# Fitting a minibinder to a GST N-terminal domain

A binder at this site had to cover exposed hydrocarbon on neighboring helices while accommodating the charged side chains and polar loops around it. Burying nonpolar surface is generally favorable, whereas stripping water from an unpaired charge is costly. The target was a GST N-terminal domain-containing protein, and the binder was a helical design of 93 residues.

Target sequence: MHIKTNITLYTEGTPNGLKASIALEELGLEYKVVTLDFSKHEQKEPWFLAINPNGRIPALIDTDENGREIKIFESGAILLYLIATALGDD

Starting binder: QYERLYNAAENQLNKLKKLSKGMSLKDFKKAFKKYFKEAAKKSKSKLATPANVAAIGKLIDRIFEKVKDLKVIYKIMYVLFLLFVDDSDDDDN

Folding the sequences together gives this model.
């Protein structure tokens, strides 16, 4: 699959984050990772709550060429979104 | 932890691959939907609700409509099985 993506995964290396990372690798999607520091409560800071108001990882942003962002959180929703993206839906 | 998650999902996929040998793609799709539904019943995942299982069934239909390469279908199926790997994924943060 040759699907152009601009994905950022927000994670900390927990089992939930590992599922998202494995899905990205298996589907062949390009991505970058931002690692949150839970000891500093970064998941509760306003910049992260703007991505996922529940303050939980994993969360994901996919950005198009025009800078429009799709923000997705919850591991299940992320996995389903990644499958749809790999299928070329949109 | 990759190894544990990978092995659990891979074991489910390998069992289905063996079951599907000699099947048409139409029959394989039906077998996959049934197998996935059964796997979801045994899952501790919060995503294993009847509504979500039905939605994933429709996604499986679209996968087989859009993807012609069986290797790609297997990769997508592997990701679907990750949804229901038995772990404590929602509260581990």
């Amino acid at each position: 699959m040759h699907i152009k993506t601009n994905i950022t995964l927000y994670t900390e290396g927990t089992p939930n984050g590992l599922k998202a990372s494995i899905a990205l690798e298996e589907l062949g999607l390009e991505y970058k990772v931002v690692t949150l520091d839970f000891s500093k409560h970064e998941q509760k800071e306003p910049w992260f709550l703007a991505i996922n108001p529940n303050g939980r990882i994993p969360a994901l942003i996919d950005t198009d060429e025009n800078g429009r962002e799709i923000k997705i959180f919850e591991s299940g929703a992320i996995l389903l979104y990644l499958i749809a993206t790999a299928l070329g839906d949109d | 932890q990759y190894e544990r998650l990978y092995n659990a999902a891979e074991n489910q996929l390998n069992k289905l691959k063996k079951l599907s040998k000699g099947m048409s793609l139409k029959d394989f799709k039906k077998a996959f939907k049934k197998y996935f539904k059964e796997a979801a019943k045994k899952s501790k995942s919060k995503l294993a609700t009847p509504a979500n299982v039905a939605a994933i069934g429709k996604l499986i239909d679209r996968i087989f409509e859009k993807v012609k390469d069986l290797k790609v279908i297997y990769k997508i199926m592997y990701v679907l099985f990750l949804l229901f790997v038995d772990d404590s994924d929602d509260d581990d943060n």

All structures and binding effects described here came from computation, and none was measured. Each mutant was built on and compared with the template, meaning the best design up to that point.

At the start, binder helix 4 lay across target I22, A23, L27, L79 and I83, while helix 3 met target L80, I83 and L87. Helix 1 reached target L18 and K19, and an acidic tail approached target R56.

## 1. N93E

Replacing binder N93 with glutamate left predicted binding about the same. The terminal asparagine had only grazed target F38 and R56, and glutamate was similarly loose near target F38, Q43, K44 and G55. The added charge apparently found no firm partner.

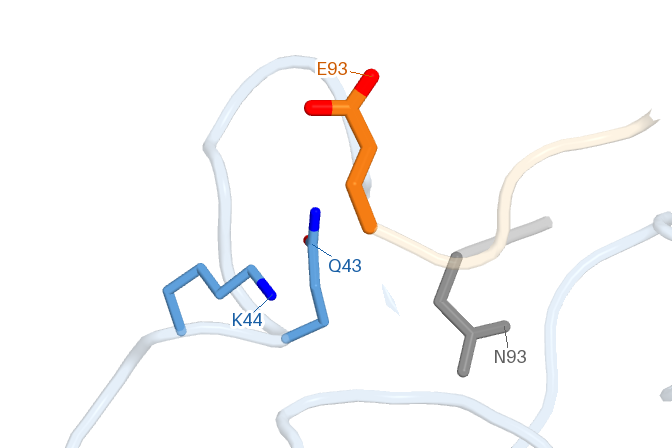
N93E near target Q43 and K44, with the old binder laid onto the new pose, the old side chain gray, the new one orange and target residues blue. Only one of the repeated predictions is pictured each time, with dashes for its possible hydrogen bonds; the text follows the consensus of the predictions, so the two can differ.

## 2. D90N

The D90N mutant was about as likely to bind as the template, by the model. This tail aspartate had brushed target N16 and R56, whereas asparagine held no steady contact. There was probably little to lose.

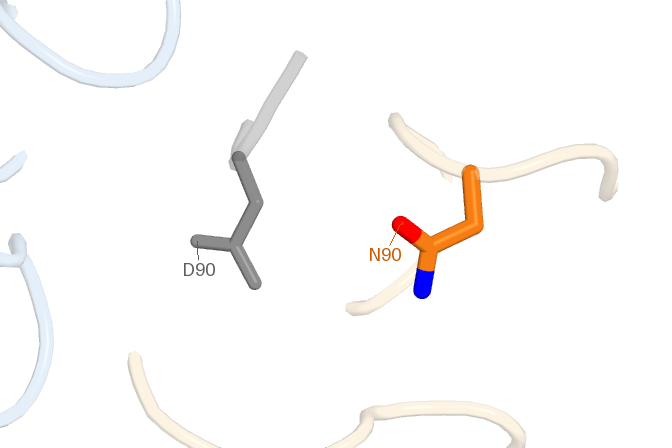
D90N, with the old binder superimposed on the new pose and no target residue close enough to draw.

## 3. I76F

I76F was predicted to bind more tightly and became the template. From helix 4, isoleucine had rested against target I83. Phenylalanine kept that contact and also reached target L27, A86 and L87. Spanning nonpolar residues on neighboring target helices plausibly explained its advantage over isoleucine in this background.

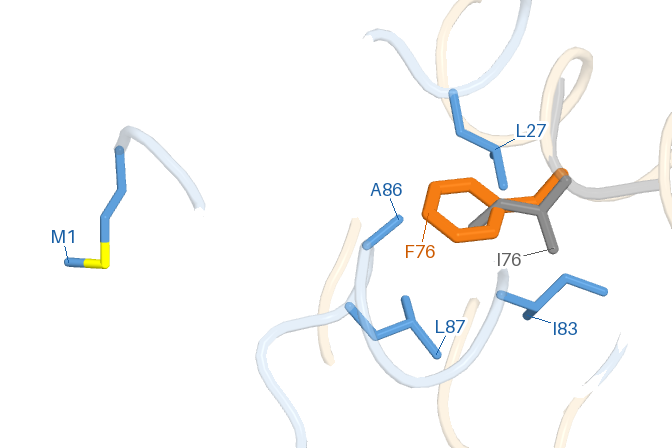
I76F among target M1, L27, I83, A86 and L87.

## 4. V85Q

Predicted binding hardly moved with V85Q. Both residues at this binder loop position made a hydrogen bond to target K19 through their backbone, an interaction that need not depend on the side chain.

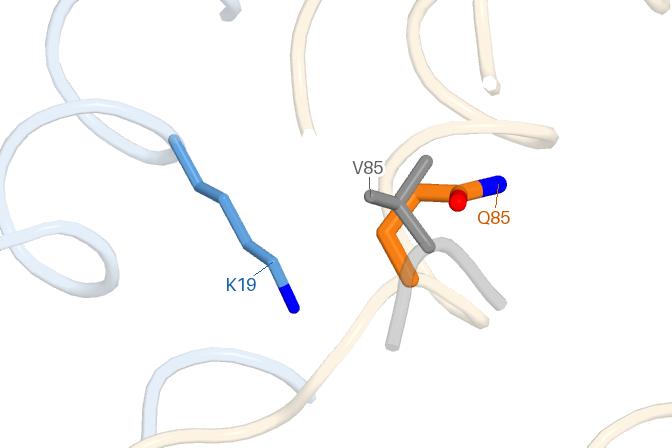
V85Q beside target K19.

## 5. D90K

Reversing a tail charge with D90K made no clear difference to predicted binding. In this template, aspartate hydrogen-bonded to target S75 but sat near the like charge of target E74. Lysine had no lasting contact, so losing the bond and relieving the repulsion may have canceled out.

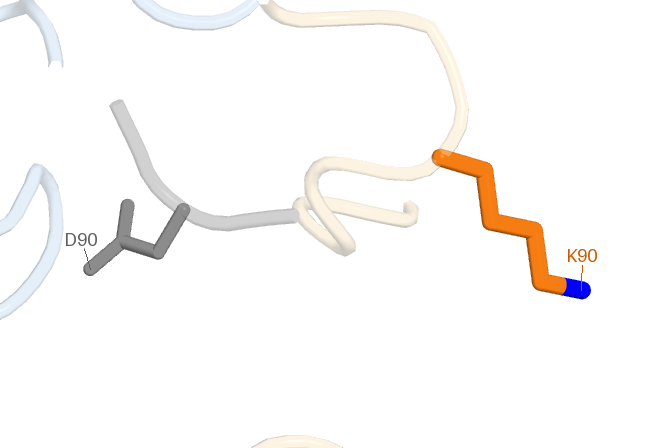
D90K, with the old binder overlaid on the new pose and no target residue within drawing range.

## 6. K75Y

The K75Y mutant was predicted to bind more weakly. Lysine on helix 4 had formed a salt bridge with target E26, while tyrosine only skimmed target E26 and L27. The replacement seemingly gave up a charge pair without burying enough of the ring to compensate.

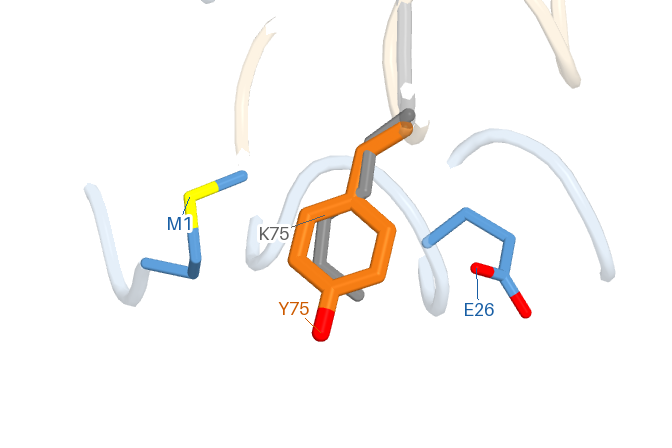
K75Y near target M1 and E26.

## 7. F76N and N93W

Together, F76N and N93W made the design far less likely to bind, by the model. Binder N76 kept only marginal contact with target L27, I83 and L87, which phenylalanine had covered. In the tail, W93 leaned on target R56, whereas asparagine had met target F38. A polar amide facing a hydrophobic patch was a plausible cause, but neither replacement was tested alone.

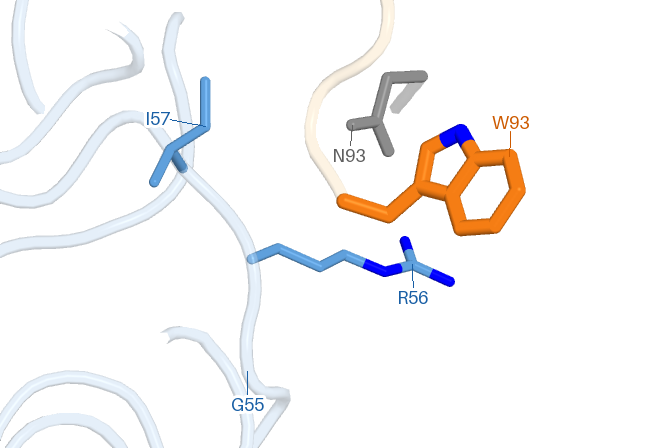
N93W near target G55, R56 and I57, with the old binder laid onto the new pose.

## 8. I63L

With I63L, the binder was predicted to hold about as tightly as before. Both isomers reached from helix 3 to target L87, suggesting that this contact tolerated either branching pattern. The salt bridge from binder K66 to target D89 disappeared without an evident net cost.

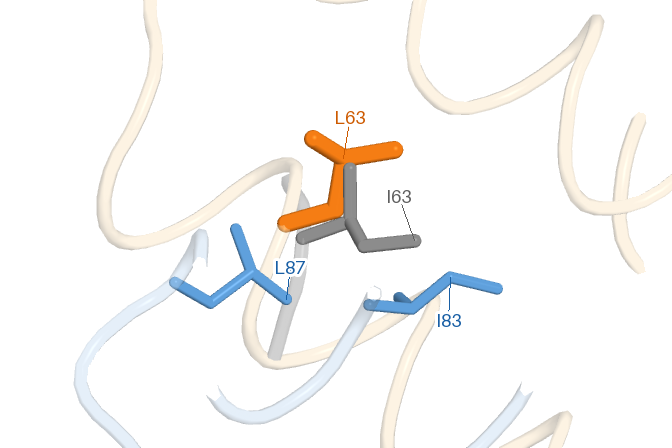
I63L beside target I83 and L87.

## 9. F76M and L82W

Weaker binding was predicted for the combination of F76M and L82W. Methionine retained target L27, A86 and L87 but lost I83. Tryptophan preserved leucine's contact with target I22 and its backbone hydrogen bond to target K19. Either reduced coverage at position 76 or extra bulk at 82 could have been responsible.

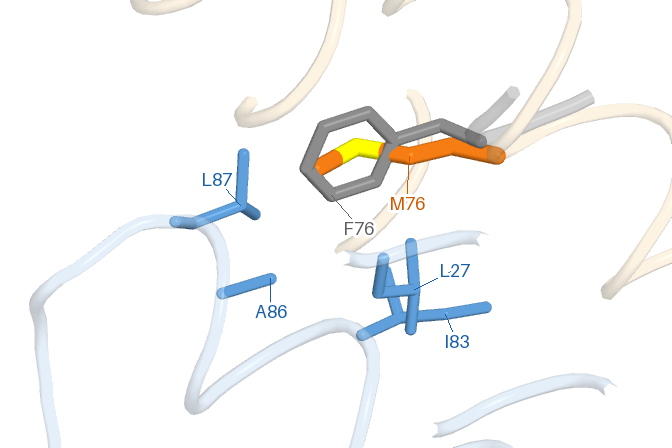
F76M among target L27, I83, A86 and L87.

## 10. V79F

By the model, V79F was less likely to bind. Valine on helix 4 had nestled among target A23, L27 and I83, whereas phenylalanine lay against target E26 and L27. Neighboring binder Y78 also lost its contacts with target I22 and E26. The ring was probably too large for the space and disturbed the helix's fit.

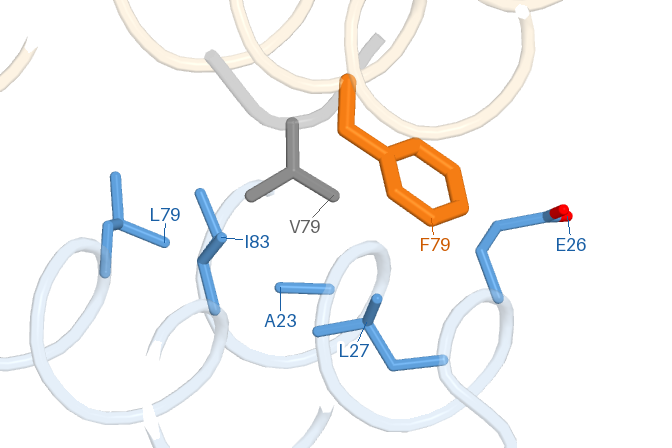
V79F with target A23, E26, L27, L79 and I83.

## 11. Y78F

Tighter binding was predicted for Y78F, which joined I76F in the template. Both rings lay against target I22 and E26, so their own contacts did not explain the gain. Nearby, binder V79 gained contact with target E26, binder L82 met target K19, and the backbone of binder L83 hydrogen-bonded to that lysine. Removing the hydroxyl may have let helix 4 settle differently.

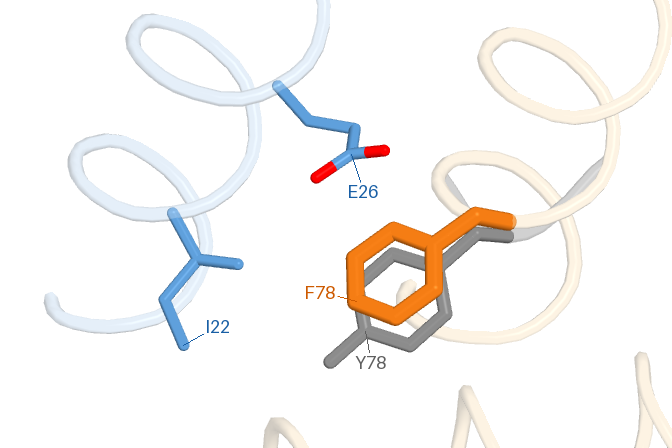
Y78F against target I22 and E26.

## 12. L82D

The L82D replacement was predicted to weaken binding. Leucine had touched target K19 and I22 and made a backbone hydrogen bond to K19. Aspartate still touched the lysine, but lost that bond and the I22 contact without forming a salt bridge. A nearby positive charge apparently could not make this partly nonpolar spot suit a carboxylate.

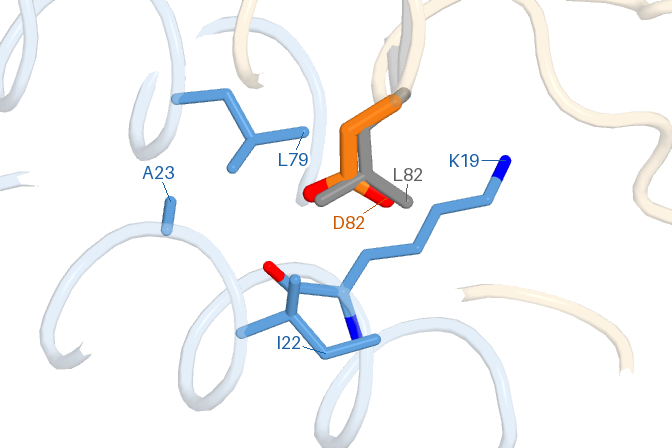
L82D with target K19, I22, A23 and L79.

## 13. L5I and I56A

The mutant carrying L5I and I56A was predicted to bind more tightly, and both replacements entered the template. On helix 1, isoleucine kept target L18 and I22 while exchanging K19 for P15. On helix 3, alanine largely withdrew from target L80. Elsewhere, binder Y6 met target I22, binder L47 met target S75, and binder S45 hydrogen-bonded to target K19. The gain may have reflected this broader adjustment, and could not be assigned to either replacement.

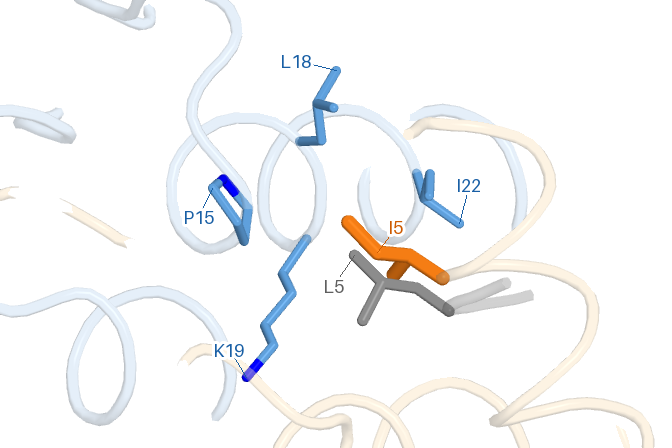
L5I among target P15, L18, K19 and I22.

## 14. D92E

D92E left the modelled likelihood of binding essentially unchanged. Aspartate had just brushed target R56, while the longer glutamate made hydrogen bonds to target N16 and S75. Such bonds from a loop may only repay the cost of shedding water and restraining the chain.

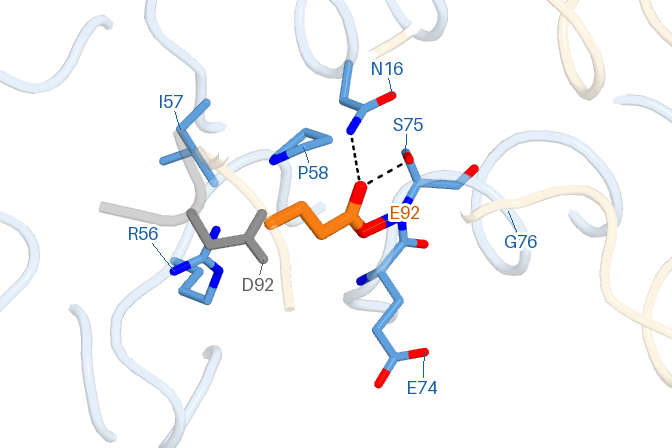
D92E near target N16, R56, I57, P58, E74, S75 and G76.

## 15. Y2Q and F76A

The pairing of Y2Q and F76A was predicted to bind about as tightly as the template. Glutamine maintained tyrosine's contact with target I22. Alanine gave up target M1, L27, A86 and L87 and scarcely reached I83, while binder V79 gained target L79. The contacts did not explain why so large a loss was tolerated. Compensation by Y2Q remained possible, but the ring was dispensable in this combination. The template kept Y2 and F76.

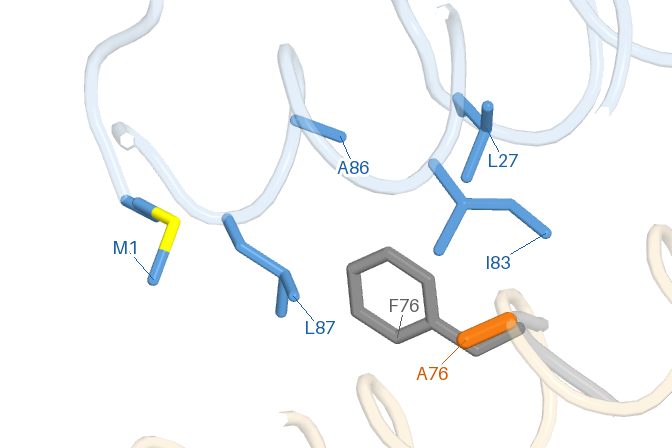
F76A with target M1, L27, I83, A86 and L87.

## 16. V79E and D87N

Combining V79E with D87N made binding less likely, by the model. Glutamate remained among target A23, L27 and I83, bringing a negative charge into nonpolar surroundings and close to target E26. In the tail, asparagine kept a hydrogen bond to target N16 and touched target P15, but lost aspartate's salt bridge to target K19. Either electrostatic change could have hurt.

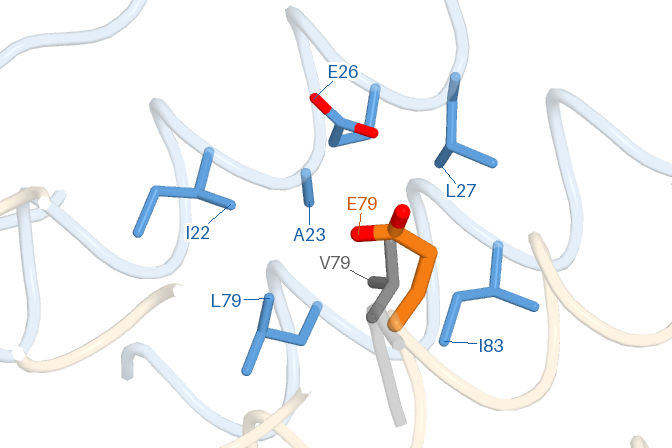
V79E among target I22, A23, E26, L27, L79 and I83.

## 17. A56M and V85Y

A mutant with A56M and V85Y was expected to bind more weakly. Methionine, like alanine, hardly reached target L80, and tyrosine kept valine's contact and backbone bond with target K19. The losses lay elsewhere: binder Y6, S45 and L47 parted from target I22, K19 and S75, respectively. Added bulk at either position may have shifted the binder.

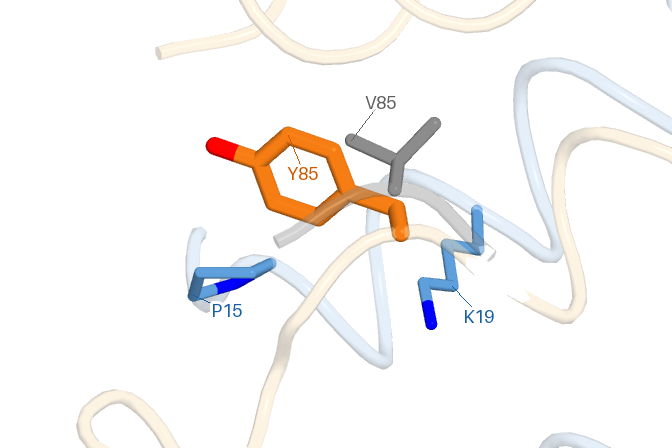
V85Y beside target P15 and K19.

## 18. F78L

F78L had no appreciable effect on predicted binding. Leucine kept the ring's contact with target E26 and lost target I22, while binder K66 and L82 gained contacts with target L87 and K19, respectively. A nonpolar side chain seemed sufficient here, even without a ring.

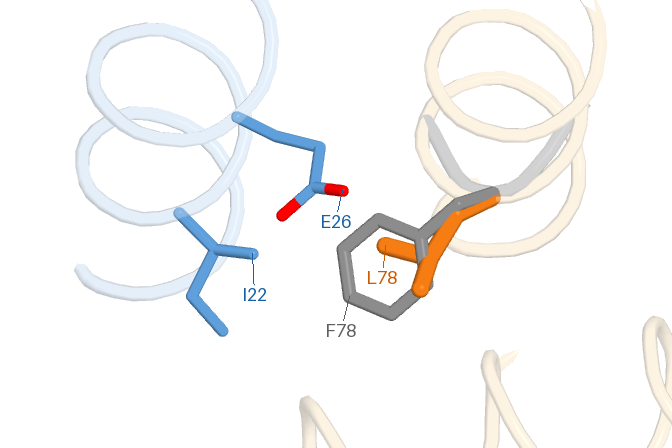
F78L near target I22 and E26.

## The resulting design and the target's preferences

The best design was mutant 13, which carried L5I, I56A, I76F and Y78F. It was predicted to bind far more tightly than the start, and its interface was modelled with confidence.

Final binder: QYERIYNAAENQLNKLKKLSKGMSLKDFKKAFKKYFKEAAKKSKSKLATPANVAAAGKLIDRIFEKVKDLKVIYKFMFVLFLLFVDDSDDDDN

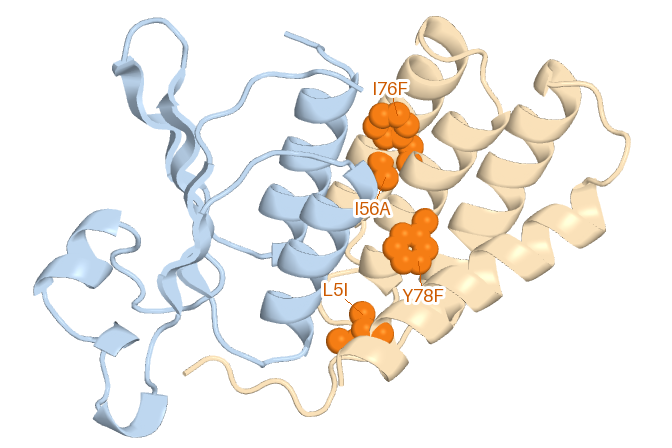
The whole final complex, with the target pale blue, the binder pale orange and side chains that differ from the start shown as orange spheres.

The predictions favored a nonpolar face on binder helix 4, sized to the target surface formed by I22, A23, L27, L79 and I83. That meant compact valine at binder position 79, phenylalanine or leucine at 78, and leucine at 82. Phenylalanine outperformed isoleucine at 76, although alanine was tolerated alongside Y2Q. On the flanks, binder I5 and A56 were favored as a pair, and either isoleucine or leucine at 63 covered target L87.

Around that face, the favored design kept binder K75 near target E26 and met target K19 with binder S45, D87 and backbone hydrogen bonds. Single replacements at tail positions 90, 92 and 93 offered little. The predictions argued against a large ring at binder position 79, an acid at 82 and tyrosine in place of K75. On the less certain evidence of paired replacements, they also discouraged a polar amide at 76, an acid at 79 combined with loss of the charge at 87, and added bulk at 56 and 85 together.